Substitutions in a minibinder against an Alicyclobacillus EfeO-type cupredoxin-like protein

The target was an EfeO-type cupredoxin-like domain-containing protein from Alicyclobacillus.

Target sequence: MGLTTVYTSTLTAHAQVSYNVTLTDSGISPATMSASEGEPVSMTIINRGTKVHNFVLPAFFIFTSNLQPGSSTSAKFTPDKTGSFPYYSDTGGQPEPGLRGTMAVH

Starting binder sequence: QLSLRERFRRFREETVRKALAWFRAERKAAGLSEEEIEEELEKNRPPIFKAVYRQFKEENGLDEEEEEEEE

Structure prediction before any mutation:
């Protein structure tokens, strides 16, 4: 019975950064995302275009499923290295023209 | 109509293929030899598989299959 406060549970919710990512047929918004090494990143990704798109940030092994128009998904990772890393939407592994951005980790 | 297991297998197969192709292309453009590329790919297989599984769980709402160690 003494194991009540198991986890102040609610870990400090302030330990992460969140982004709303929008895919269109012509681009990805935001075109730049920032993060800190060691700080969890959470992304909510929605396809507002008319074509199928996805979200790929390969340097941190993020590869989402293909999203139908209007669909959304999420992706999470904790950066373990600093630098500038491209993200994009692909078709069969080929980046779609214009659908690109940069994840800057400091 | 596909089972969860079959959906995971298809997702993993497609995603791992794309990830390895990307890593190979990046290393080839950087001038690495075929032998160096294969070594790099081998080092990256484990984290790729881990990330693929994590992403599948995220997309399918599977977040308590196994809890972290309690330490």
């Amino acid at each position: 019975m003494g194991l009540t406060t198991v986890y102040t549970s609610t870990l400090t919710a302030h330990a992460q950064v969140s982004y709303n990512v929008t895919l269109t047929d012509s681009g990805i918004s935001p075109a730049t995302m920032s993060a800190s090494e060691g700080e969890p990143v959470s992304m909510t990704i929605i396809n507002r275009g008319t074509k199928v798109h996805n979200f790929v940030l390969p340097a941190f092994f993020i590869f989402t499923s293909n999203l139908q128009p209007g669909s959304s998904t999420s992706a999470k990772f904790t950066p373990d290295k600093t630098g500038s890393f491209p993200y994009y939407s692909d078709t069969g592994g080929q980046p779609e023209p214009g659908l690109r951005g940069t994840m800057a980790v400091h | 109509q596909l089972s969860l297991r079959e959906r995971f297998r298809r997702f993993r197969e497609e995603t791992v293929r794309k990830a390895l192709a990307w890593f190979r292309a990046e290393r080839k453009a950087a001038g690495l030899s075929e032998e160096e590329i294969e070594e790099e790919l081998e080092k990256n297989r484990p984290p790729i598989f881990k990330a693929v599984y994590r992403q599948f769980k995220e997309e399918n709402g599977l977040d308590e299959e196994e809890e972290e160690e309690e330490e």

All structures and binding effects described here were predicted by computation, and none was measured at the bench.

The first candidate was p.Lys18Asn/p.Glu59Tyr. Lys18, on the binder's first helix, lay against target Phe63 and Gly93 and formed a salt bridge with Asp90, while Glu59, on the second helix, hydrogen-bonded to the backbone and side chain of target Ser65. The modelled interface deteriorated sharply, leaving no reliable placement for the binder. Asparagine cannot form the salt bridge and tyrosine is a poor mimic of a carboxylate, so either substitution could have been responsible.

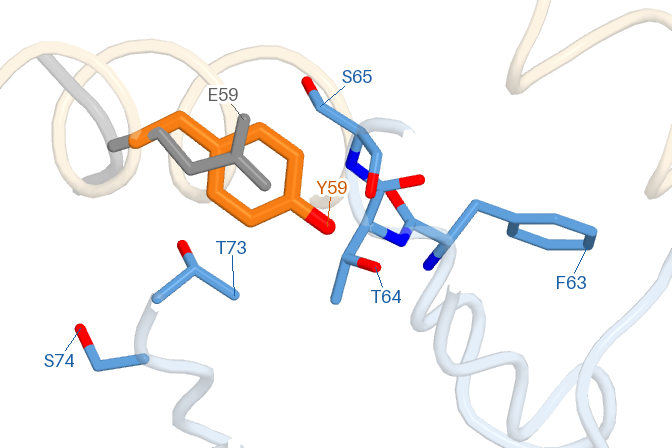
The p.Glu59Tyr substitution, laid onto the earlier pose, with the old side chain gray, the new one orange, and target residues including Ser65 and Thr73 blue. Here and below, any dashes link polar atoms that lie close in one sampled model; a bond that most other predictions lack is treated as absent in the text.

Next, p.Trp22His replaced a first-helix indole that rested on target Pro58. The calculation disfavored it relative to the starting design. His22 kept the proline contact, reached target Tyr88, and hydrogen-bonded to Tyr88 and Asp90. These added contacts did not explain the result, though a new hydrogen bond need not be a net gain when its partners must give up water to form it.

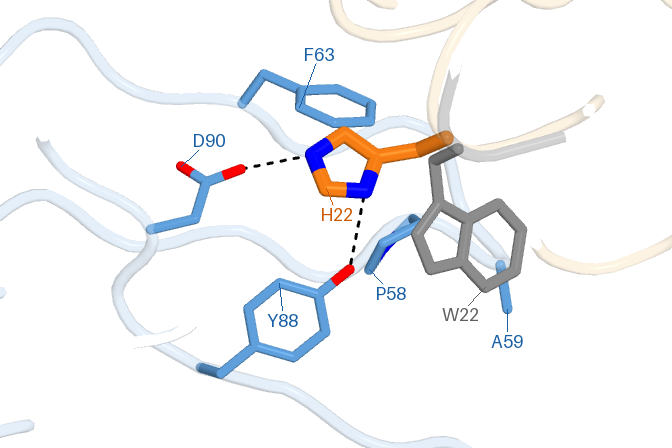
Binder p.Trp22His beside target Pro58, Tyr88 and Asp90.

The candidate p.Glu58Thr/p.Glu59Tyr changed neighboring acids on the second helix. Glu58 had a hydrogen bond to target Ser74 and a salt bridge to Lys76, and Glu59 held target Ser65. This pair was strongly disfavored, and its docking was uncertain. It shared Tyr59 with the first candidate, which cast suspicion on that residue without isolating it.

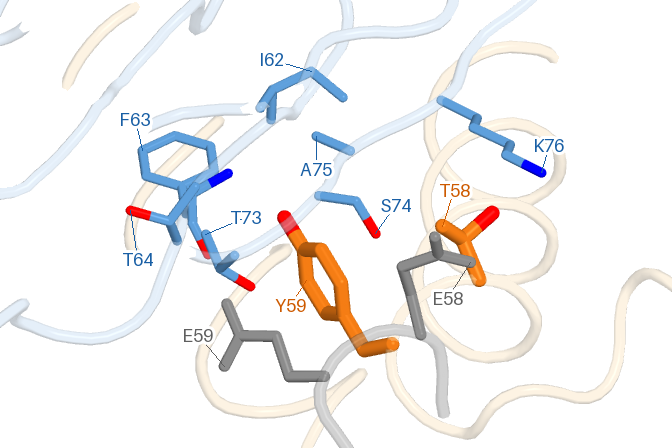
Binder p.Glu58Thr/p.Glu59Tyr near target Thr73, Ser74 and Lys76.

With p.Gln55Glu, the substitution fell on a second-helix amide that sat against target Thr64 and Ala75 and hydrogen-bonded to the Ser74 backbone. A steep deterioration followed, with no dependable model of the complex. Glutamate has nearly the shape of glutamine but is charged and lacks its hydrogen-bond donor, so the site probably needed a neutral partner for the target strand.

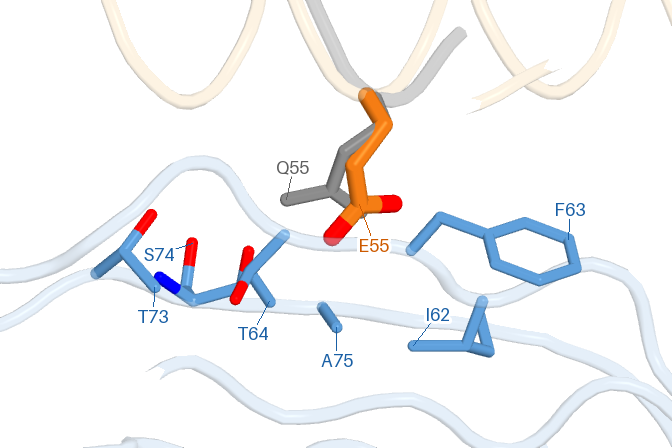
Binder p.Gln55Glu with target Thr64, Ser74 and Ala75.

At the same position, p.Gln55Tyr exchanged the amide bonded to target Ser74 for a phenol. The calculation heavily disfavored this too, and could not place the binder with confidence. Neutrality alone was evidently insufficient, and the glutamine's size and hydrogen-bond geometry probably mattered as well.

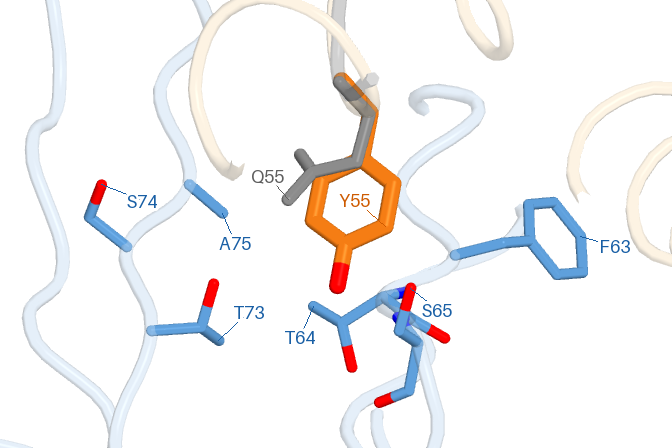
Binder p.Gln55Tyr, laid onto the earlier pose, near target Thr64, Ser74 and Ala75.

In p.Glu58Lys/p.Glu59Lys, the binder acids facing target Lys76 and Ser65 both became bases. The modelled interface deteriorated severely, and no trustworthy arrangement emerged. Lys58 may have been repelled by target Lys76, and Lys59 could not have accepted hydrogen bonds as glutamate did, but their effects could not be separated.

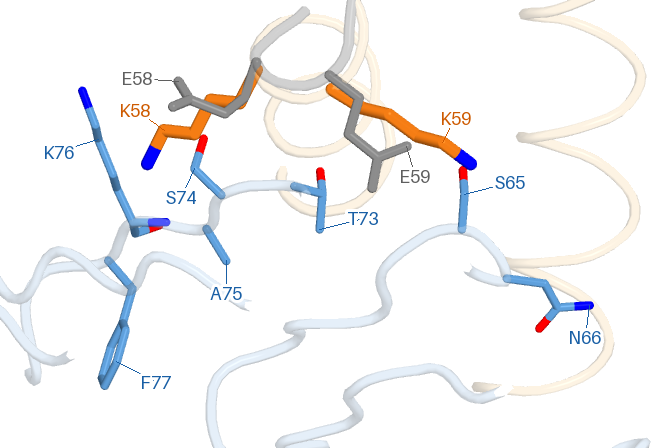
Binder p.Glu58Lys/p.Glu59Lys, laid onto the earlier pose, with target Ser65, Ser74 and Lys76.

The single substitution p.Glu59Leu removed the carboxylate that engaged target Ser65. It was strongly disfavored, with the binder's position left unresolved. Glu59 had now been replaced on its own, and since a leucine side chain makes no hydrogen bonds, the likely inference was that polar contacts with this target loop helped anchor the second helix.

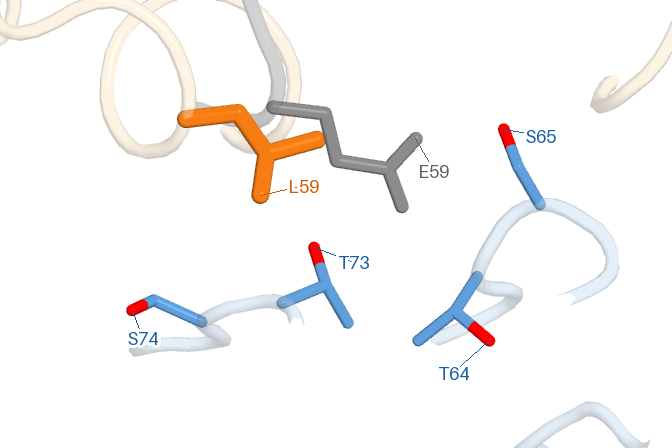
Binder p.Glu59Leu beside target Ser65 and Thr73.

Back on the first helix, p.Trp22Glu put an acid in place of the ring touching target Pro58. The modelled interface deteriorated greatly, and no convincing complex was found. Glutamate offered little nonpolar surface to the proline and would presumably have brought a negative charge close to target Asp90.

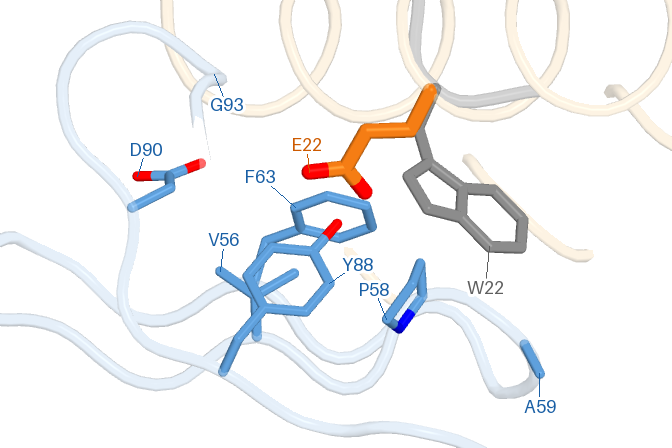
Binder p.Trp22Glu, laid onto the earlier pose, among target Pro58, Tyr88 and Asp90.

The candidate p.Trp22Phe/p.Arg54Phe altered that same indole over target Pro58, along with a second-helix arginine that hydrogen-bonded to the backbone of target Lys76. The calculation disfavored the pair. Phe22 still met Pro58 and binder Glu59 gained a hydrogen bond to target Thr73, but Phe54 found no lasting contact. The cost could have come from the smaller ring at position 22, the lost backbone bond, or both.

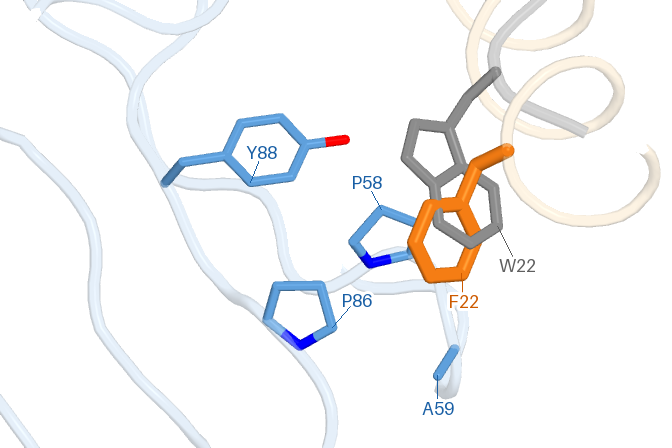
Binder p.Trp22Phe near target Pro58, Ala59 and Tyr88.

Then p.Lys18Arg changed the base that lay on target Phe63 and Gly93 and paired with Asp90. The modelled interface improved, and this became the best design so far, with Arg18 carried forward. The arginine kept the salt bridge, touched target Gly92 and added a hydrogen bond to the Thr64 backbone. One turn along the binder helix, Trp22 gained contacts with target Val56, Phe63 and Tyr88. A guanidinium group can donate hydrogen bonds in several directions, which probably let it link the two target loops and helped seat the neighboring indole.

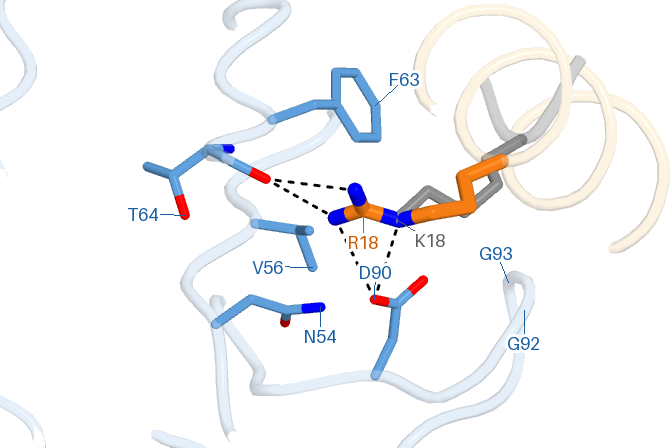
Binder p.Lys18Arg with target Thr64, Asp90 and Gly92.

On the Arg18 background, p.Trp22Glu came up again. The indole now sat among target Val56, Pro58, Phe63, Tyr88, Asp90, Gly93 and Pro95, with a hydrogen bond to Asp90. The substitution was heavily disfavored and gave no reliable docking. A largely nonpolar pocket with its own aspartate seemed a poor home for a carboxylate, whichever base occupied binder position 18.

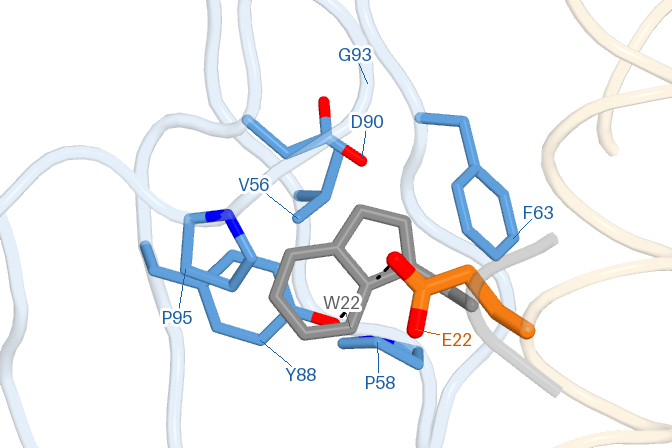
Binder p.Trp22Glu among target Val56, Pro58, Tyr88 and Asp90.

The candidate p.Trp22Met/p.Glu59Tyr replaced the indole in that pocket and the glutamate lying against target Ser65 and Thr73. Compared with the best design so far, the modelled interface deteriorated sharply, and the binder's orientation was uncertain. Methionine could not donate a hydrogen bond to target Asp90, but losing Glu59 might have been enough, so little could be concluded about Met22 itself.

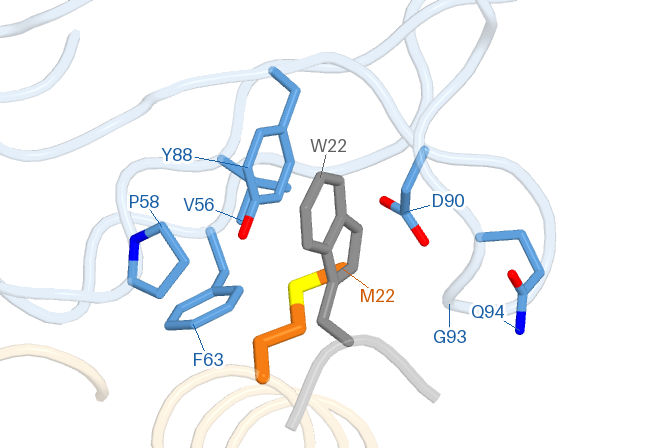
Binder p.Trp22Met near target Pro58, Phe63, Tyr88 and Asp90.

With p.Glu58Arg, the charge was reversed on the binder residue that bonded to target Ser74 and Lys76. The calculation strongly disfavored it. Arg58 rested on target Ser74 and Ala75, without the hydrogen bond or any contact with Lys76. Placing a positive charge beside that lysine was a plausible cause, and the result did not establish that an acid was required here.

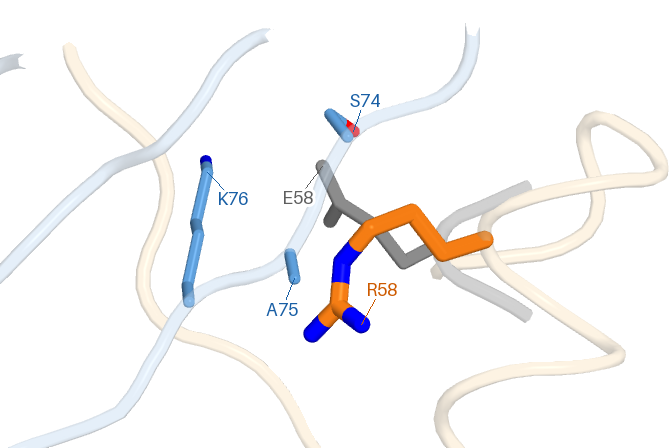
Binder p.Glu58Arg beside target Ser74, Ala75 and Lys76.

Both substitutions in p.Thr15Trp/p.Trp22Tyr lay on the first helix, where Thr15 touched target Phe63 and Trp22 filled the pocket by Asp90. The result was a large deterioration in the modelled interface. Trp15 reached target Phe61 and Phe63 and bonded to the Phe63 backbone, while Tyr22 kept a bond to target Asp90 but no longer met Gly93 or Pro95. Elsewhere, binder Phe11, Phe23 and Pro47 lost their respective contacts with target Ser65, Pro58 and Phe61. The bulk of Trp15 may have lifted its surroundings off the target, although Tyr22 could also have contributed.

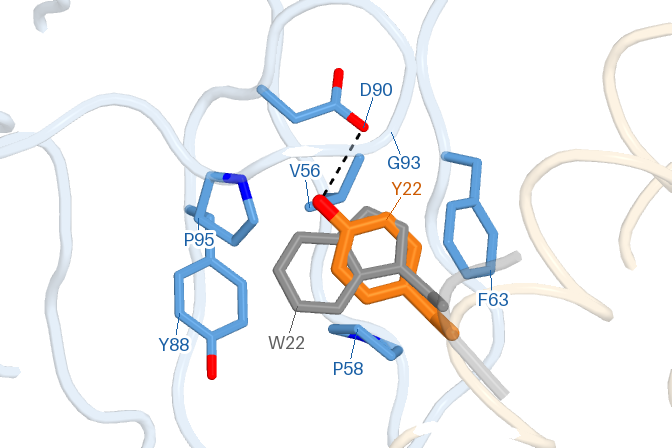
Binder p.Trp22Tyr among target Pro58, Phe63, Tyr88 and Asp90.

On the second helix, p.Asn44Asp/p.Ala51Met changed an asparagine that only grazed target Phe61 and an alanine that sat against it. This candidate was disfavored by a wide margin. Asp44 remained peripheral, and Met51 extended to target Phe63 as well as Phe61, but binder Thr15 lost Phe63 and binder Glu58 no longer packed against target Ser74. Methionine may have acted as a wedge where a methyl group had fitted, though an effect of the added charge was not excluded.

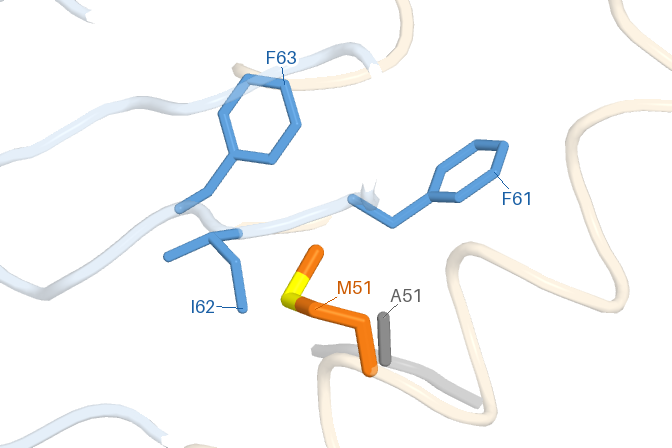
Binder p.Ala51Met with target Phe61, Ile62 and Phe63.

The candidate p.Ile48Val/p.Ala51Lys changed second-helix residues that both leaned on target Phe61. The modelled interface deteriorated markedly. Both replacements still touched that ring, and Lys51 formed a salt bridge with target Asp80, but the binder shifted. Its Arg18 gained target Phe63 while losing the Thr64 backbone bond, its Trp22 traded target Val56 for Ala59, its Val52 met target Phe61, and its Phe11 left target Ser65. The new ion pair apparently did not repay the rearrangement, which could not be assigned to either substitution alone.

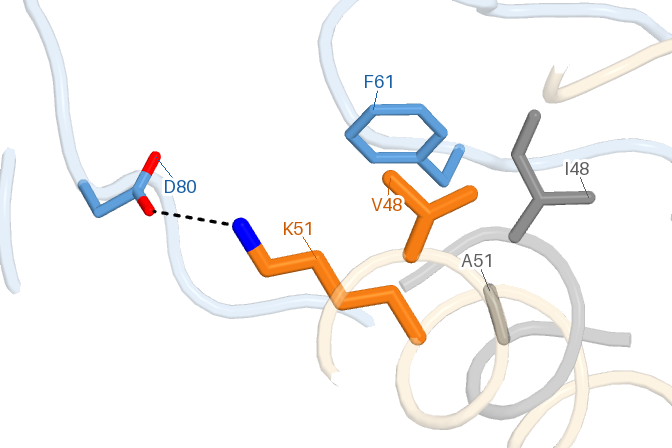
Binder p.Ile48Val/p.Ala51Lys near target Phe61 and Asp80.

In p.Glu26Ala/p.Glu59Met, one substitution removed a first-helix acid at the fringe of target Pro58, and the other removed the acid bonded to target Ser65. The calculation strongly disfavored the combination and produced no credible placement. Given the earlier leucine result, loss of the Glu59 hydrogen bonds was the likelier cause, although Ala26 was not tested separately.

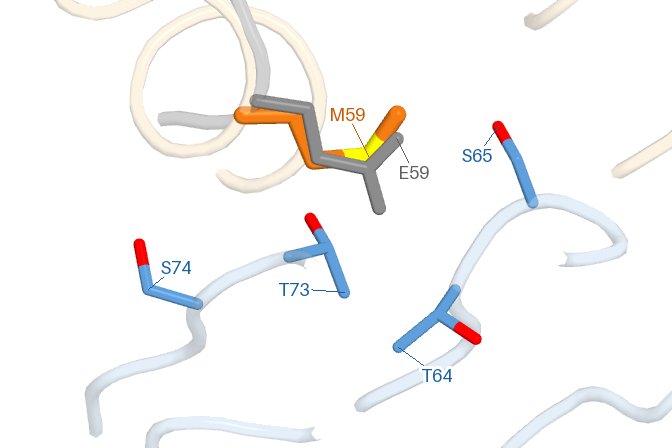
Binder p.Glu59Met beside target Ser65 and Thr73.

The candidate p.Trp22His/p.Glu58Leu replaced the indole bonded to target Asp90 and the acid paired with target Lys76. It was favored by the calculation, and both substitutions joined Arg18 in the best design so far. His22 bonded to Asp90 and retained the pocket contacts apart from Phe63, while Leu58 lay along target Ser74, Ala75 and Lys76. Binder Glu14 gained a hydrogen bond to target Asn66, and binder Arg18 and Ala21 both met target Gly93.

The smaller ring may have let the first helix settle closer, and leucine may have replaced an exposed salt bridge with useful nonpolar packing. Since His22 alone had been disfavored in the starting design, either its effect depended on Arg18 or Leu58, or the leucine outweighed its cost.

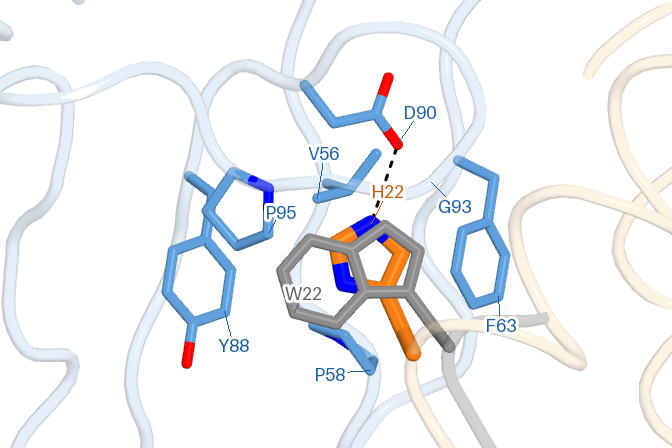
Binder p.Trp22His among target Val56, Pro58, Tyr88, Asp90 and Pro95.

With p.Ala51Leu, a branched side chain replaced the binder methyl group facing target Phe61. The modelled interface deteriorated steeply. Leu51 still touched Phe61, but on the other helix Glu14 lost its bond to target Asn66, and Arg18 lost contact with target Gly92 and Gly93. This single substitution suggested that extra bulk at position 51 disturbed the seating of the whole binder, consistent with the methionine and lysine candidates.

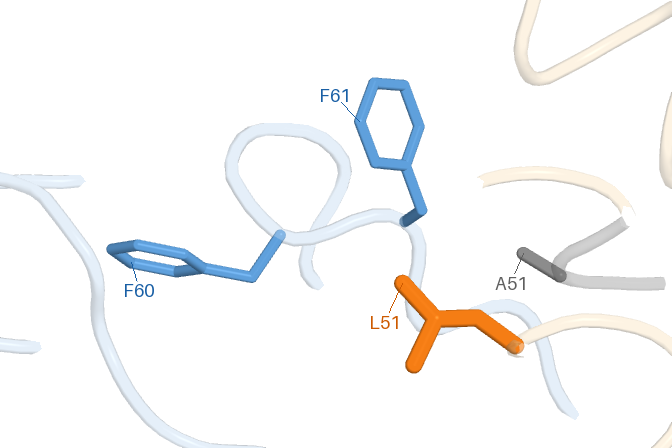
Binder p.Ala51Leu beside target Phe60 and Phe61.

The best design overall was therefore p.Lys18Arg/p.Trp22His/p.Glu58Leu. The calculation strongly favored it over the starting design, and its interface was predicted with confidence.

Final binder sequence: QLSLRERFRRFREETVRRALAHFRAERKAAGLSEEEIEEELEKNRPPIFKAVYRQFKLENGLDEEEEEEEE

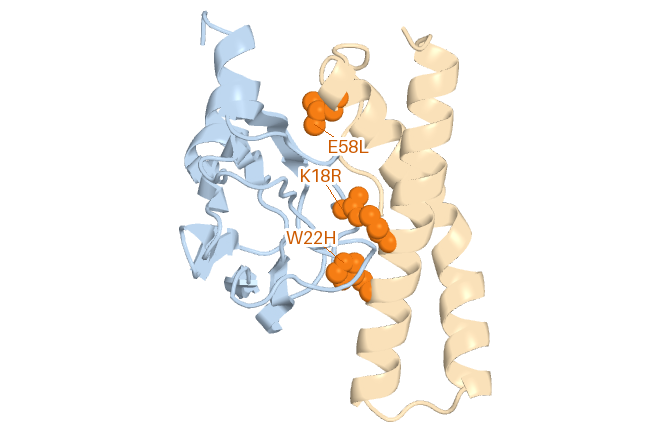
The whole final complex, with the target pale blue, the binder pale orange, and the side chains that differ from the start as orange spheres.

Taken together, the predictions favored a binder with well-placed polar anchors around close packing on target Phe61 and Phe63. The anchors were an arginine at position 18, spanning target Asp90 and the Thr64 backbone, a glutamine at 55 for the target Ser74 backbone, and a glutamate at 59 for target Ser65 and Thr73. Binder Thr15, Ala19, Phe23, Pro47, Ile48 and Ala51 covered the target phenylalanines, and the case for keeping a side chain small was clearest at 51. At binder position 22, the predictions favored a nitrogen-containing ring able to fit by target Pro58 and Tyr88 and bond to Asp90, with histidine preferred only in the company of Arg18 and Leu58. In that combination, position 58 needed no salt bridge, and leucine served against the target strand.

The predictions argued against an acid at binder position 22, a positive charge at 58, added bulk at 51 and possibly 15, and every tested replacement of Gln55 or Glu59. They also disfavored candidates that gained a local contact while loosening the fit elsewhere along the helices.